Client: The target is a HicB family protein from Streptosporangiaceae: MNKTIKYVVTFENGRWVSRCPTGEVEGVGVAASLSQLERDLAEIHAWAWPESTPGVEFTFDLPEEVAGVVAEYSREKELAETHTKRAAELAVRAAKMLTSHWSEPDTARVMGLSKQRVHQLKVSA

The starting minibinder is: MNLRKNMLLFLQFILSSPKYRAAFADLFKEMGLSSSDEDLRKFVNSISDEEAEKYGEDLRKKFQKVVEEQ

Here is the predicted structure of the unmutated complex.
Amino acid sequence: MNKTIKYVVTFENGRWVSRCPTGEVEGVGVAASLSQLERDLAEIHAWAWPESTPGVEFTFDLPEEVAGVVAEYSREKELAETHTKRAAELAVRAAKMLTSHWSEPDTARVMGLSKQRVHQLKVSA
Amino acid sequence: MNLRKNMLLFLQFILSSPKYRAAFADLFKEMGLSSSDEDLRKFVNSISDEEAEKYGEDLRKKFQKVVEEQ
């Protein structure tokens, strides 16, 4: 038995519907909310395989109308996370470089951070 | 946990699949089960505790066999 059973979930006629695309199980789950759908499937799994209950994993098959927007949102979110990570790395480098020339309060003023934050960045690895 | 609630949830899940409906057909007939959601609720609430335990075990064993045979 697999560690998890993967379900593709679609929104049909006002309800969420789950189907297992690999055919590991053939039943269709139906619920008004994704949370209830996940709980229902988990209950079925626990009942069917009480000694080694597989987990539930969702993949969403969204209507084309909204799939593009969700994909673009996800891409932009990843870019934002990348930029946030890069800014954090540069903040460490800047704090270390600037405090070699100026006091921590002056560095904080230049960087737009608190003195406490500058100190944290200065001493980080 | 309510055995009858779990049985109802499982029966709704099974009856959604034509393959499972075919595989469970003889067991459903033995249980006296019809296929509508309203009939499922009436059935689950009408049987005795002993019948619920027996049918629940029969359903679980059959399901495991069907999944295993895939």
């Amino acid at each position: 038995m697999n560690k998890t059973i993967k379900y593709v979930v679609t929104f049909e006629n006002g309800r969420w519907v789950s189907r297992c695309p690999t055919g590991e199980v053939e039943g269709v789950g139906v619920a008004a909310s994704l949370s209830q759908l996940e709980r229902d499937l988990a209950e079925i799994h626990a009942w069917a395989w009480p000694e080694s209950t597989p987990g539930v994993e969702f993949t969403f098959d969204l209507p084309e109308e909204v799939a593009g927007v969700v994909a673009e949102y996800s891409r932009e979110k990843e870019l934002a996370e990348t930029h946030t990570k890069r800014a954090a790395e540069l903040a460490v480098r800047a704090a270390k470089m600037l405090t070699s020339h100026w006091s921590e309060p002056d560095t904080a003023r230049v960087m737009g951070l608190s003195k406490q934050r500058v100190h944290q960045l200065k001493v980080s690895a | 946990m309510n055995l009858r609630k779990n049985m109802l949830l499982f029966l709704q899940f099974i009856l959604s699949s034509p393959k499972y409906r075919a595989a469970f057909a003889d067991l459903f007939k033995e249980m006296g089960l019809s296929s509508s959601d309203e009939d499922l609720r009436k059935f689950v609430n009408s049987i005795s505790d002993e019948e619920a335990e027996k049918y629940g075990e029969d359903l679980r064993k059959k399901f495991q066999k069907v999944v295993e045979e895939q």

Consultant: All structures and binding effects here are computed predictions, not measurements.

Client: The first step is Leu9Ile+Tyr20Ala+Arg60Leu. Binder Leu9 touches target Asp40 and Ile44, Tyr20 covers target Val25 to Gly27 and hydrogen-bonds to the Glu26 backbone, and Arg60 rests on target Trp47 and Ala48. Would the predictions prefer this variant?

Consultant: No, the starting design is predicted to bind far better and remains the incumbent. The variant has no reliable pose. Removing the tyrosine ring may be costly, but the mutations cannot be separated.

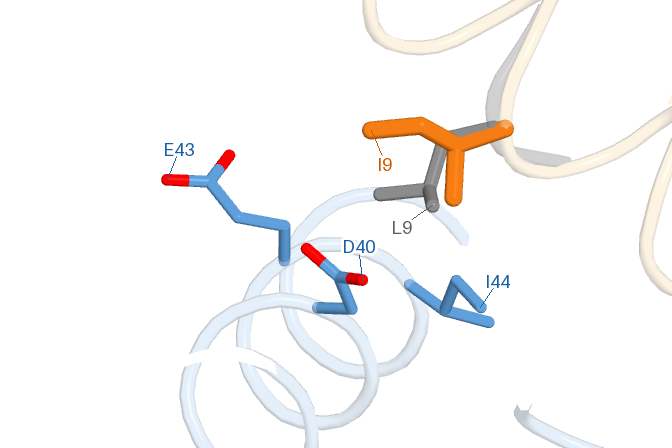
Leu9Ile laid onto the earlier pose, with the old side chain gray, the new one orange, and target Asp40, Glu43 and Ile44 blue. Only one of the repeated predictions is pictured each time, with dashes for its possible hydrogen bonds; the description keeps to bonds found in a majority of the models.

Client: Binder Phe13, in helix 1, sits against target Val25, Gly27, Val28, Leu41 and Ile44. How does Phe13Trp compare with the incumbent in predicted affinity?

Consultant: It is predicted to outperform it by far, and becomes the incumbent. Tryptophan keeps those contacts and adds a hydrogen bond to the target's Gly27 backbone, while binder Arg60 gains one to the target's Trp47 backbone. The indole probably suits this patch by pairing a broad nonpolar face with an NH donor.

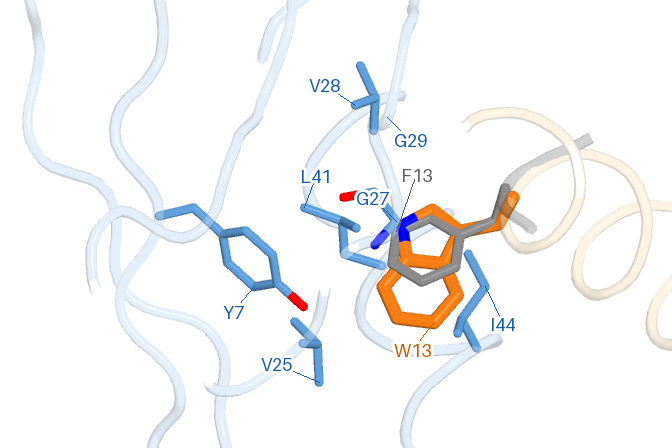
Phe13Trp among target Val25, Gly27, Val28, Leu41 and Ile44.

Client: Binder Lys19 touches target Glu26, Arg60 has that backbone bond and meets target Ala48 and Pro50, and Val67 grazes target Glu24. Is it true that Lys19Tyr+Arg60Gly+Val67Asp would leave predicted binding unaffected?

Consultant: No, it is expected to drop sharply, and no dependable pose emerges. Glycine removes a contacting side chain and could loosen helix 4, though the other mutations may share the blame.

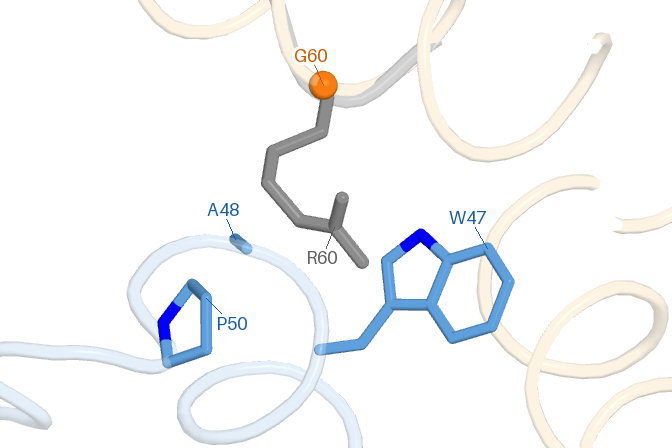
Arg60Gly laid onto the earlier pose, beside target Trp47, Ala48 and Pro50.

Client: Binder Lys19, in helix 2, leans on target Glu26, and the terminal Gln70 hydrogen-bonds to the backbone of target Gly23 and Glu24. Does Lys19Arg+Gln70Ile weaken modelled binding?

Consultant: Yes, it is predicted to. Binder Arg19 forms a salt bridge with target Glu26, and binder Ser17 gains a hydrogen bond to it, but Ile70 makes no lasting contact. Losing the polar tail contacts may outweigh the gains.

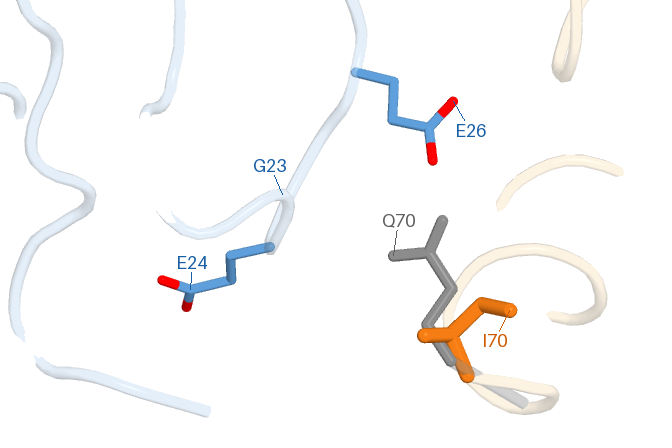
Gln70Ile near target Gly23, Glu24 and Glu26.

Client: Binder Val67, late in helix 4, only brushes target Glu24. What is the expected affinity change for Val67Asn?

Consultant: None to speak of is predicted, so the incumbent stays. Asparagine skims target Glu24 and Trp49, and binder Gln70 loses its bond to target Gly23. Position 67 seems too peripheral for this swap to matter.

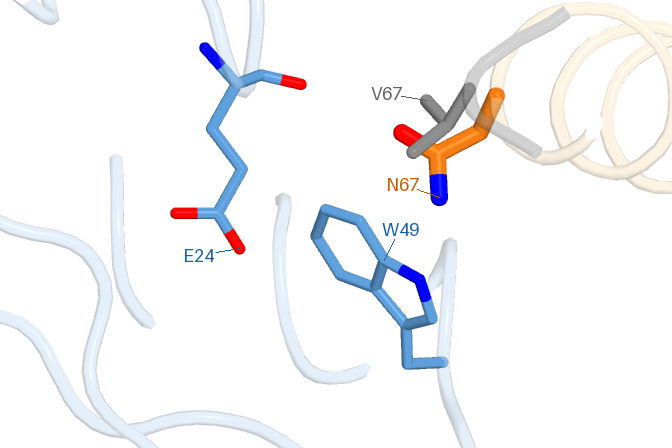
Val67Asn near target Glu24 and Trp49.

Client: Binder Arg60, in helix 4, bonds to the target's Trp47 backbone and touches its Ala48 and Pro50. Would Arg60Trp be preferred for engaging the target?

Consultant: No, the incumbent is predicted to bind far better. The variant cannot be placed with confidence, so the reason is a guess: a rigid, bulky ring may not fit where the flexible arginine reaches the backbone.

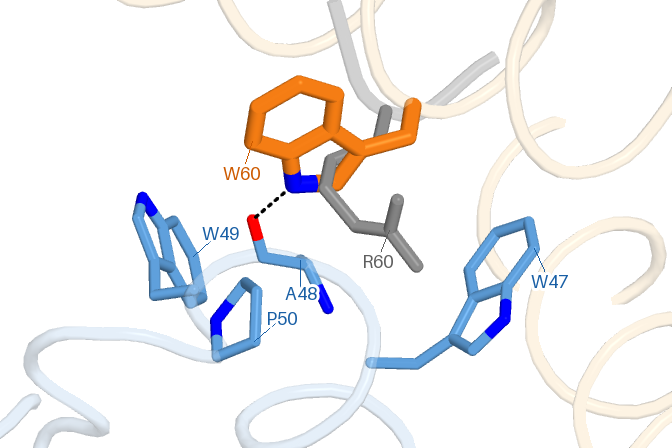
Arg60Trp beside target Trp47, Ala48, Trp49 and Pro50.

Client: In helix 1, binder Lys5 hardly reaches target Glu43, while Ser16 touches target Val28 and bonds to its backbone. How does Lys5Arg+Ser16Thr compare with the incumbent?

Consultant: It comes out ahead in predicted affinity, and both mutations carry forward. Arg5 forms a salt bridge with target Glu43, and Thr16 keeps the serine's interactions. Binder Trp13 loses its bond to target Gly27, and binder Tyr20 its contact there. The salt bridge may explain the gain, but neither mutation is tried alone.

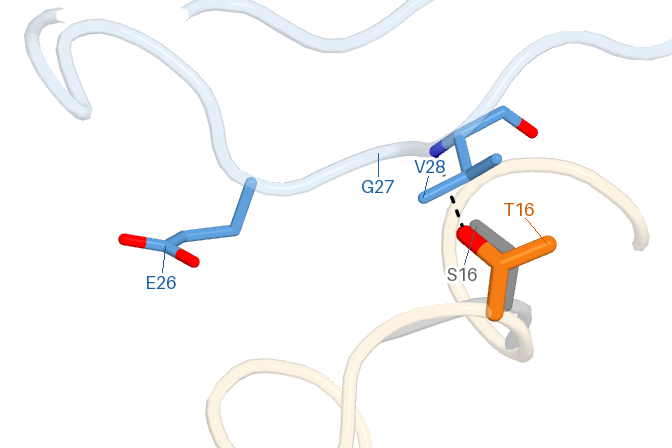
Ser16Thr beside target Glu26, Gly27 and Val28.

Client: Binder Leu3 has no stable target contact, Asn6 lies against target Trp47, and Gln64 bonds to the target's Ala48 backbone. Would Leu3Glu+Asn6Ala+Gln64His leave predicted binding unaffected?

Consultant: No, it is expected to rise, making this the incumbent. Glu3 hydrogen-bonds to target Trp47, Ala6 still touches it, and His64 keeps the backbone bond while reaching target Trp49. Binder Met1 and Met7 also settle against Trp47, although binder Arg60 leaves target Ala48. The small alanine may let helix 1 close around that tryptophan, but the credit belongs to the set.

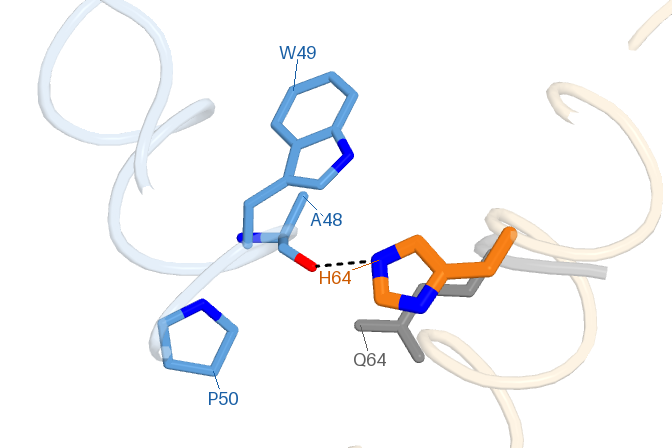
Gln64His beside target Ala48, Trp49 and Pro50.

Client: In this incumbent, binder Trp13 touches target Val25, Gly27, Val28 and Ile44, and again bonds to the Gly27 backbone. Does Trp13Gln weaken modelled binding?

Consultant: Yes, the predicted loss is large. Glutamine bonds to the target's Glu26 backbone but gives up Val25 and Ile44, and binder Met7, Phe10 and Tyr20 also lose contacts. A hydrogen bond apparently cannot replace the ring's nonpolar bulk.

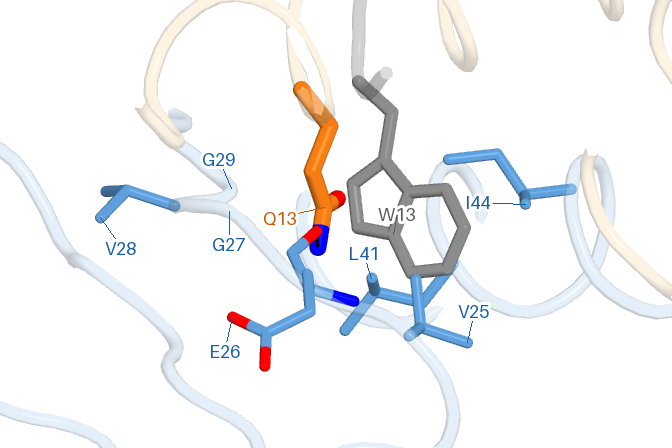
Trp13Gln among target Val25, Glu26, Gly27, Val28 and Ile44.

Client: Binder Ala6, Met7 and Phe10 all meet target Trp47, and Phe10 also touches target Ala48. What affinity change is expected for Ala6Val+Met7Leu+Phe10Pro?

Consultant: A large predicted decrease. Val6 and Pro10 still touch Trp47, but binder Met1, Glu3 and Leu7 do not, and new contacts from binder Gly56 and Phe63 fail to compensate. Proline, lacking a backbone NH, may distort helix 1 besides removing the aromatic ring.

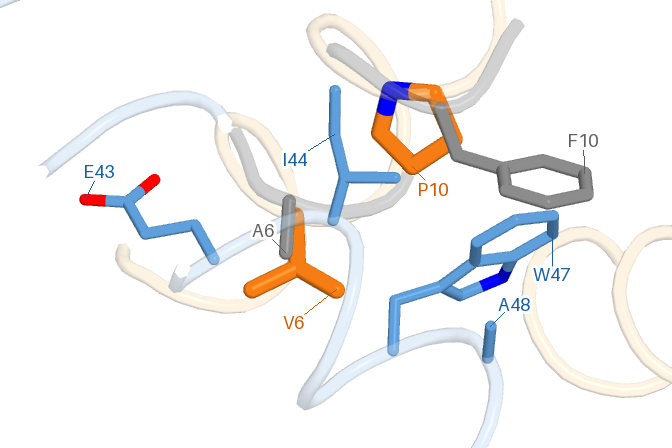
Phe10Pro and Ala6Val near target Glu43, Ile44, Trp47 and Ala48.

Client: Binder Ser17, in a loop, touches target Glu26, while His64 bonds to the target's Ala48 backbone and rests on its Trp49. Would Ser17Tyr+His64Val be preferred over the incumbent?

Consultant: No, the incumbent's computed binding is far better. Without a trustworthy pose the cause is uncertain: tyrosine may crowd the loop, and valine's side chain cannot hydrogen-bond.

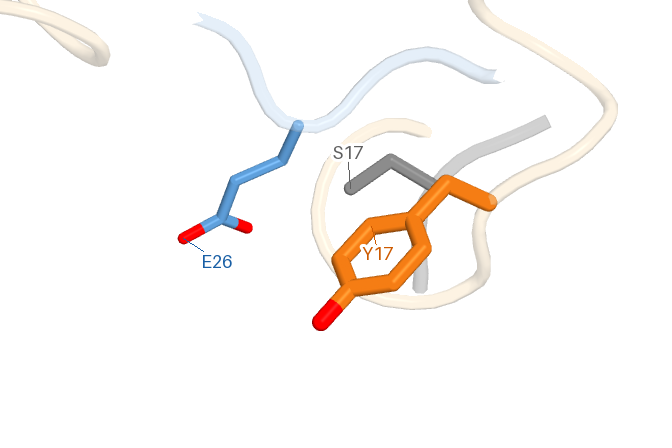
Ser17Tyr beside target Glu26.

Client: Binder Met1 touches target Ala46 and Trp47, Phe10 covers target Trp47 and Ala48, and Gly56 in helix 4 just grazes that tryptophan. How does Met1His+Phe10Met+Gly56Phe compare?

Consultant: It falls far short of the incumbent in predicted affinity. Binder Met10, Phe56 and Phe63 contact target Trp47, with a hydrogen bond from the Phe56 backbone, but binder positions 1, 3, 6 and 7 all let go. The added ring may displace helix 1, or methionine may replace Phe10 poorly.

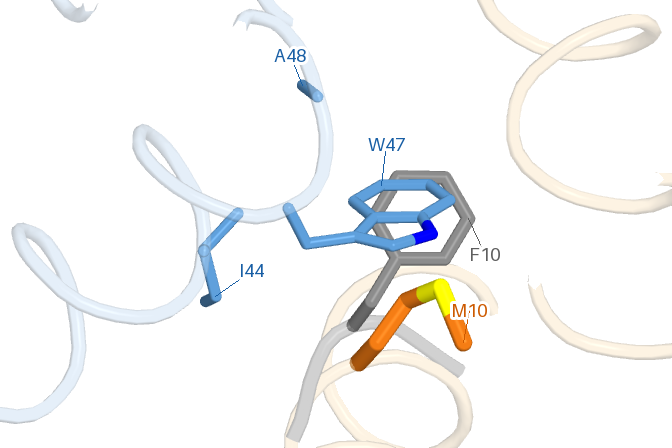
Phe10Met beside target Ile44, Trp47 and Ala48.

Client: Is it true that Phe10Thr alone, replacing the binder's ring against target Trp47 and Ala48, would leave predicted binding unaffected?

Consultant: No, it is expected to fall steeply. Threonine touches Trp47 but not Ala48. Binder Met1 and Met7 lose target Trp47, and binder His64 loses target Trp49. This suggests that the large ring supports the packing around it, and that its loss contributes to both earlier results involving position 10.

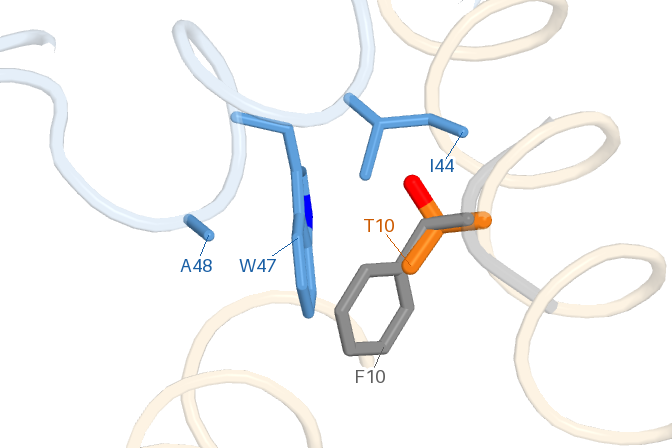
Phe10Thr beside target Ile44, Trp47 and Ala48.

Client: Binder Met1 lies on target Ala46 and Trp47, Glu68 has no consistent contact, and Gln70 now only skims target Gly23, Glu24 and Glu26. Does Met1Ser+Glu68Ala+Gln70Asn weaken modelled binding?

Consultant: No, predicted binding looks unaffected, and the incumbent stays. Ser1 and Ala68 hold no contact, and Asn70 brushes target Gly23 and Glu24. The methionine's packing seems dispensable, perhaps because chain ends are mobile.

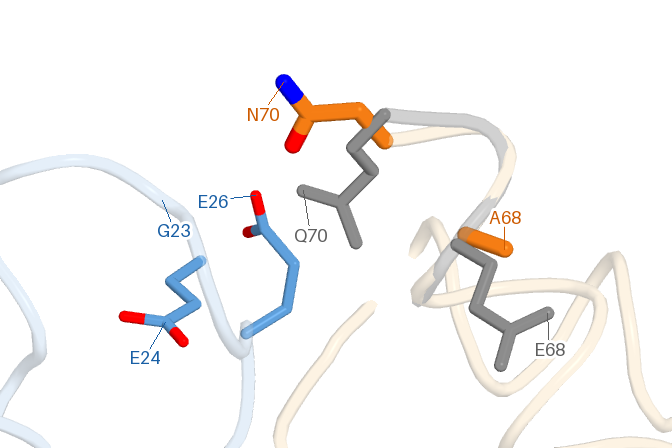
Gln70Asn and Glu68Ala with target Gly23, Glu24 and Glu26.

Client: With those same contacts at binder Met1 and Gln70, and nothing steady at Asn2, what change is expected for Met1Ser+Asn2Lys+Gln70Asn?

Consultant: Hardly any in computed affinity, so nothing carries forward. Ser1 and Lys2 do not engage the target. Asn70 bonds to the target's Gly23 backbone here, but that bond appears to add little.

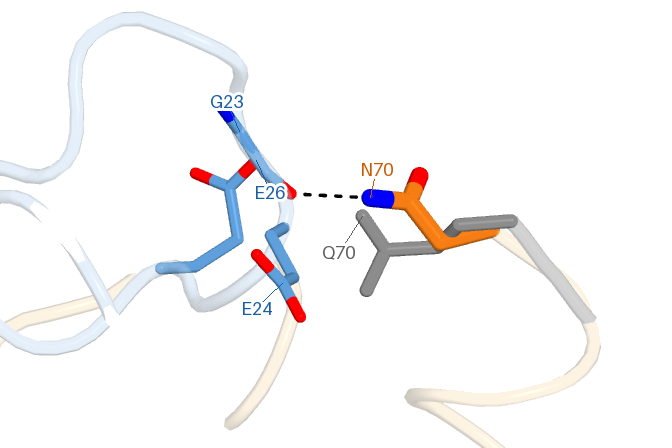
Gln70Asn near target Gly23, Glu24 and Glu26.

Client: Binder Trp13 fills the target patch around Val25, Val28 and Ile44 and bonds to its Gly27 backbone. Binder Tyr20 covers target Val25 and Glu26, bonding to the latter's backbone. Would Trp13Tyr+Tyr20Phe be preferred?

Consultant: No, the incumbent is predicted to bind far better, and the variant finds no convincing pose. Staying aromatic is apparently not enough. Tyrosine changes the shape and donor placement at 13, and phenylalanine removes the hydroxyl at 20; either could be responsible.

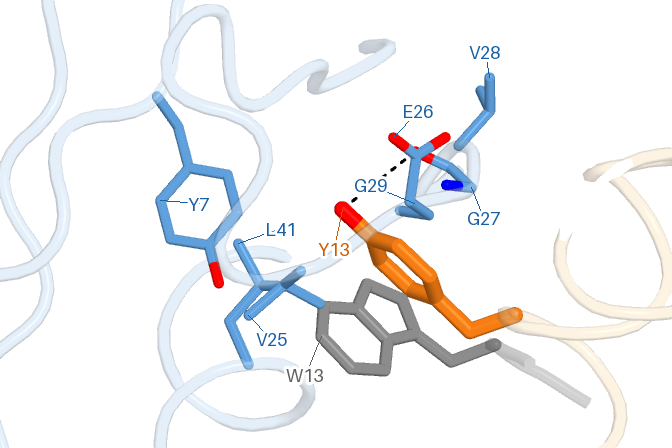
Trp13Tyr among target Val25, Glu26, Gly27, Val28 and Leu41.

Client: Binder Val67 still makes only glancing contact with target Glu24. How does Val67Ile compare with the incumbent?

Consultant: It matches it closely in predicted affinity, so valine stays. Isoleucine reaches target Trp49 without evident benefit, which, like the asparagine result, suggests a tolerant edge position.

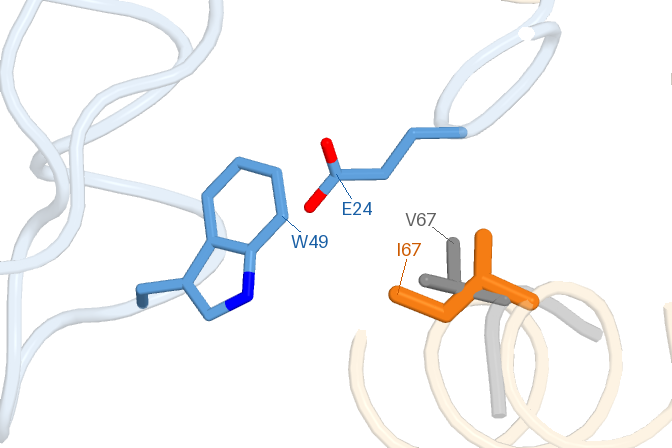
Val67Ile near target Glu24 and Trp49.

Client: Binder Arg5 now forms salt bridges with target Asp40 and Glu43. Would Arg5Asn leave predicted binding unaffected?

Consultant: Yes, it is computed to be essentially unaffected, and arginine stays. Asparagine hydrogen-bonds to target Glu43, while binder Met1 slips off target Trp47. A neutral polar contact seems sufficient, which cautions against crediting the salt bridge for the earlier Lys5Arg+Ser16Thr gain.

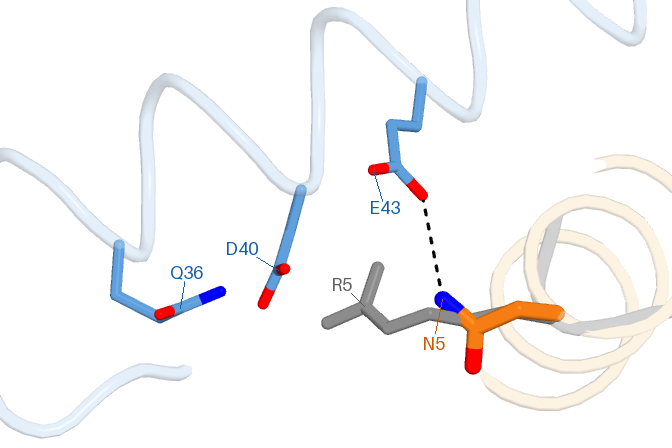
Arg5Asn near target Gln36, Asp40 and Glu43.

Client: Which design is best overall?

Consultant: The incumbent carrying Leu3Glu+Lys5Arg+Asn6Ala+Phe13Trp+Ser16Thr+Gln64His. It has a confidently modelled interface and is predicted to bind far better than the start: MNERRAMLLFLQWILTSPKYRAAFADLFKEMGLSSSDEDLRKFVNSISDEEAEKYGEDLRKKFHKVVEEQ

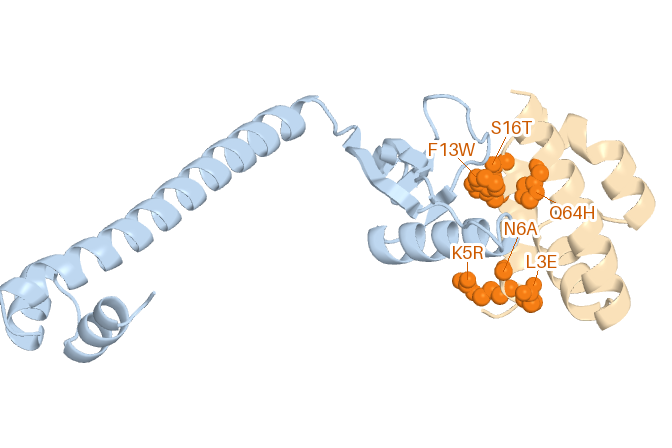
The whole final complex, with the target pale blue, the binder pale orange and side chains that differ from the start as orange spheres.

Client: What does this target want from a binder?

Consultant: The predictions favor nonpolar packing combined with hydrogen bonds to exposed target backbone, in two areas. Around target Val25 to Val28 and Ile44, they favor tryptophan at binder position 13, which supplies both bulk and a donor. Binder Thr16 and Tyr20 add backbone bonds, though their separate worth is unknown.

Around target Trp47 to Pro50, they favor the ring of binder Phe10 and the long, flexible donor Arg60. Binder Glu3, Ala6 and His64 help as a group.

Binder position 5 accepts arginine or asparagine, and position 67 valine, isoleucine or asparagine. The chain ends tolerate small polar residues, although a variant with isoleucine at 70 fares worse. The predictions argue against shrinking the rings at 10 and 13, replacing Arg60, or assuming that one aromatic residue can stand in for another.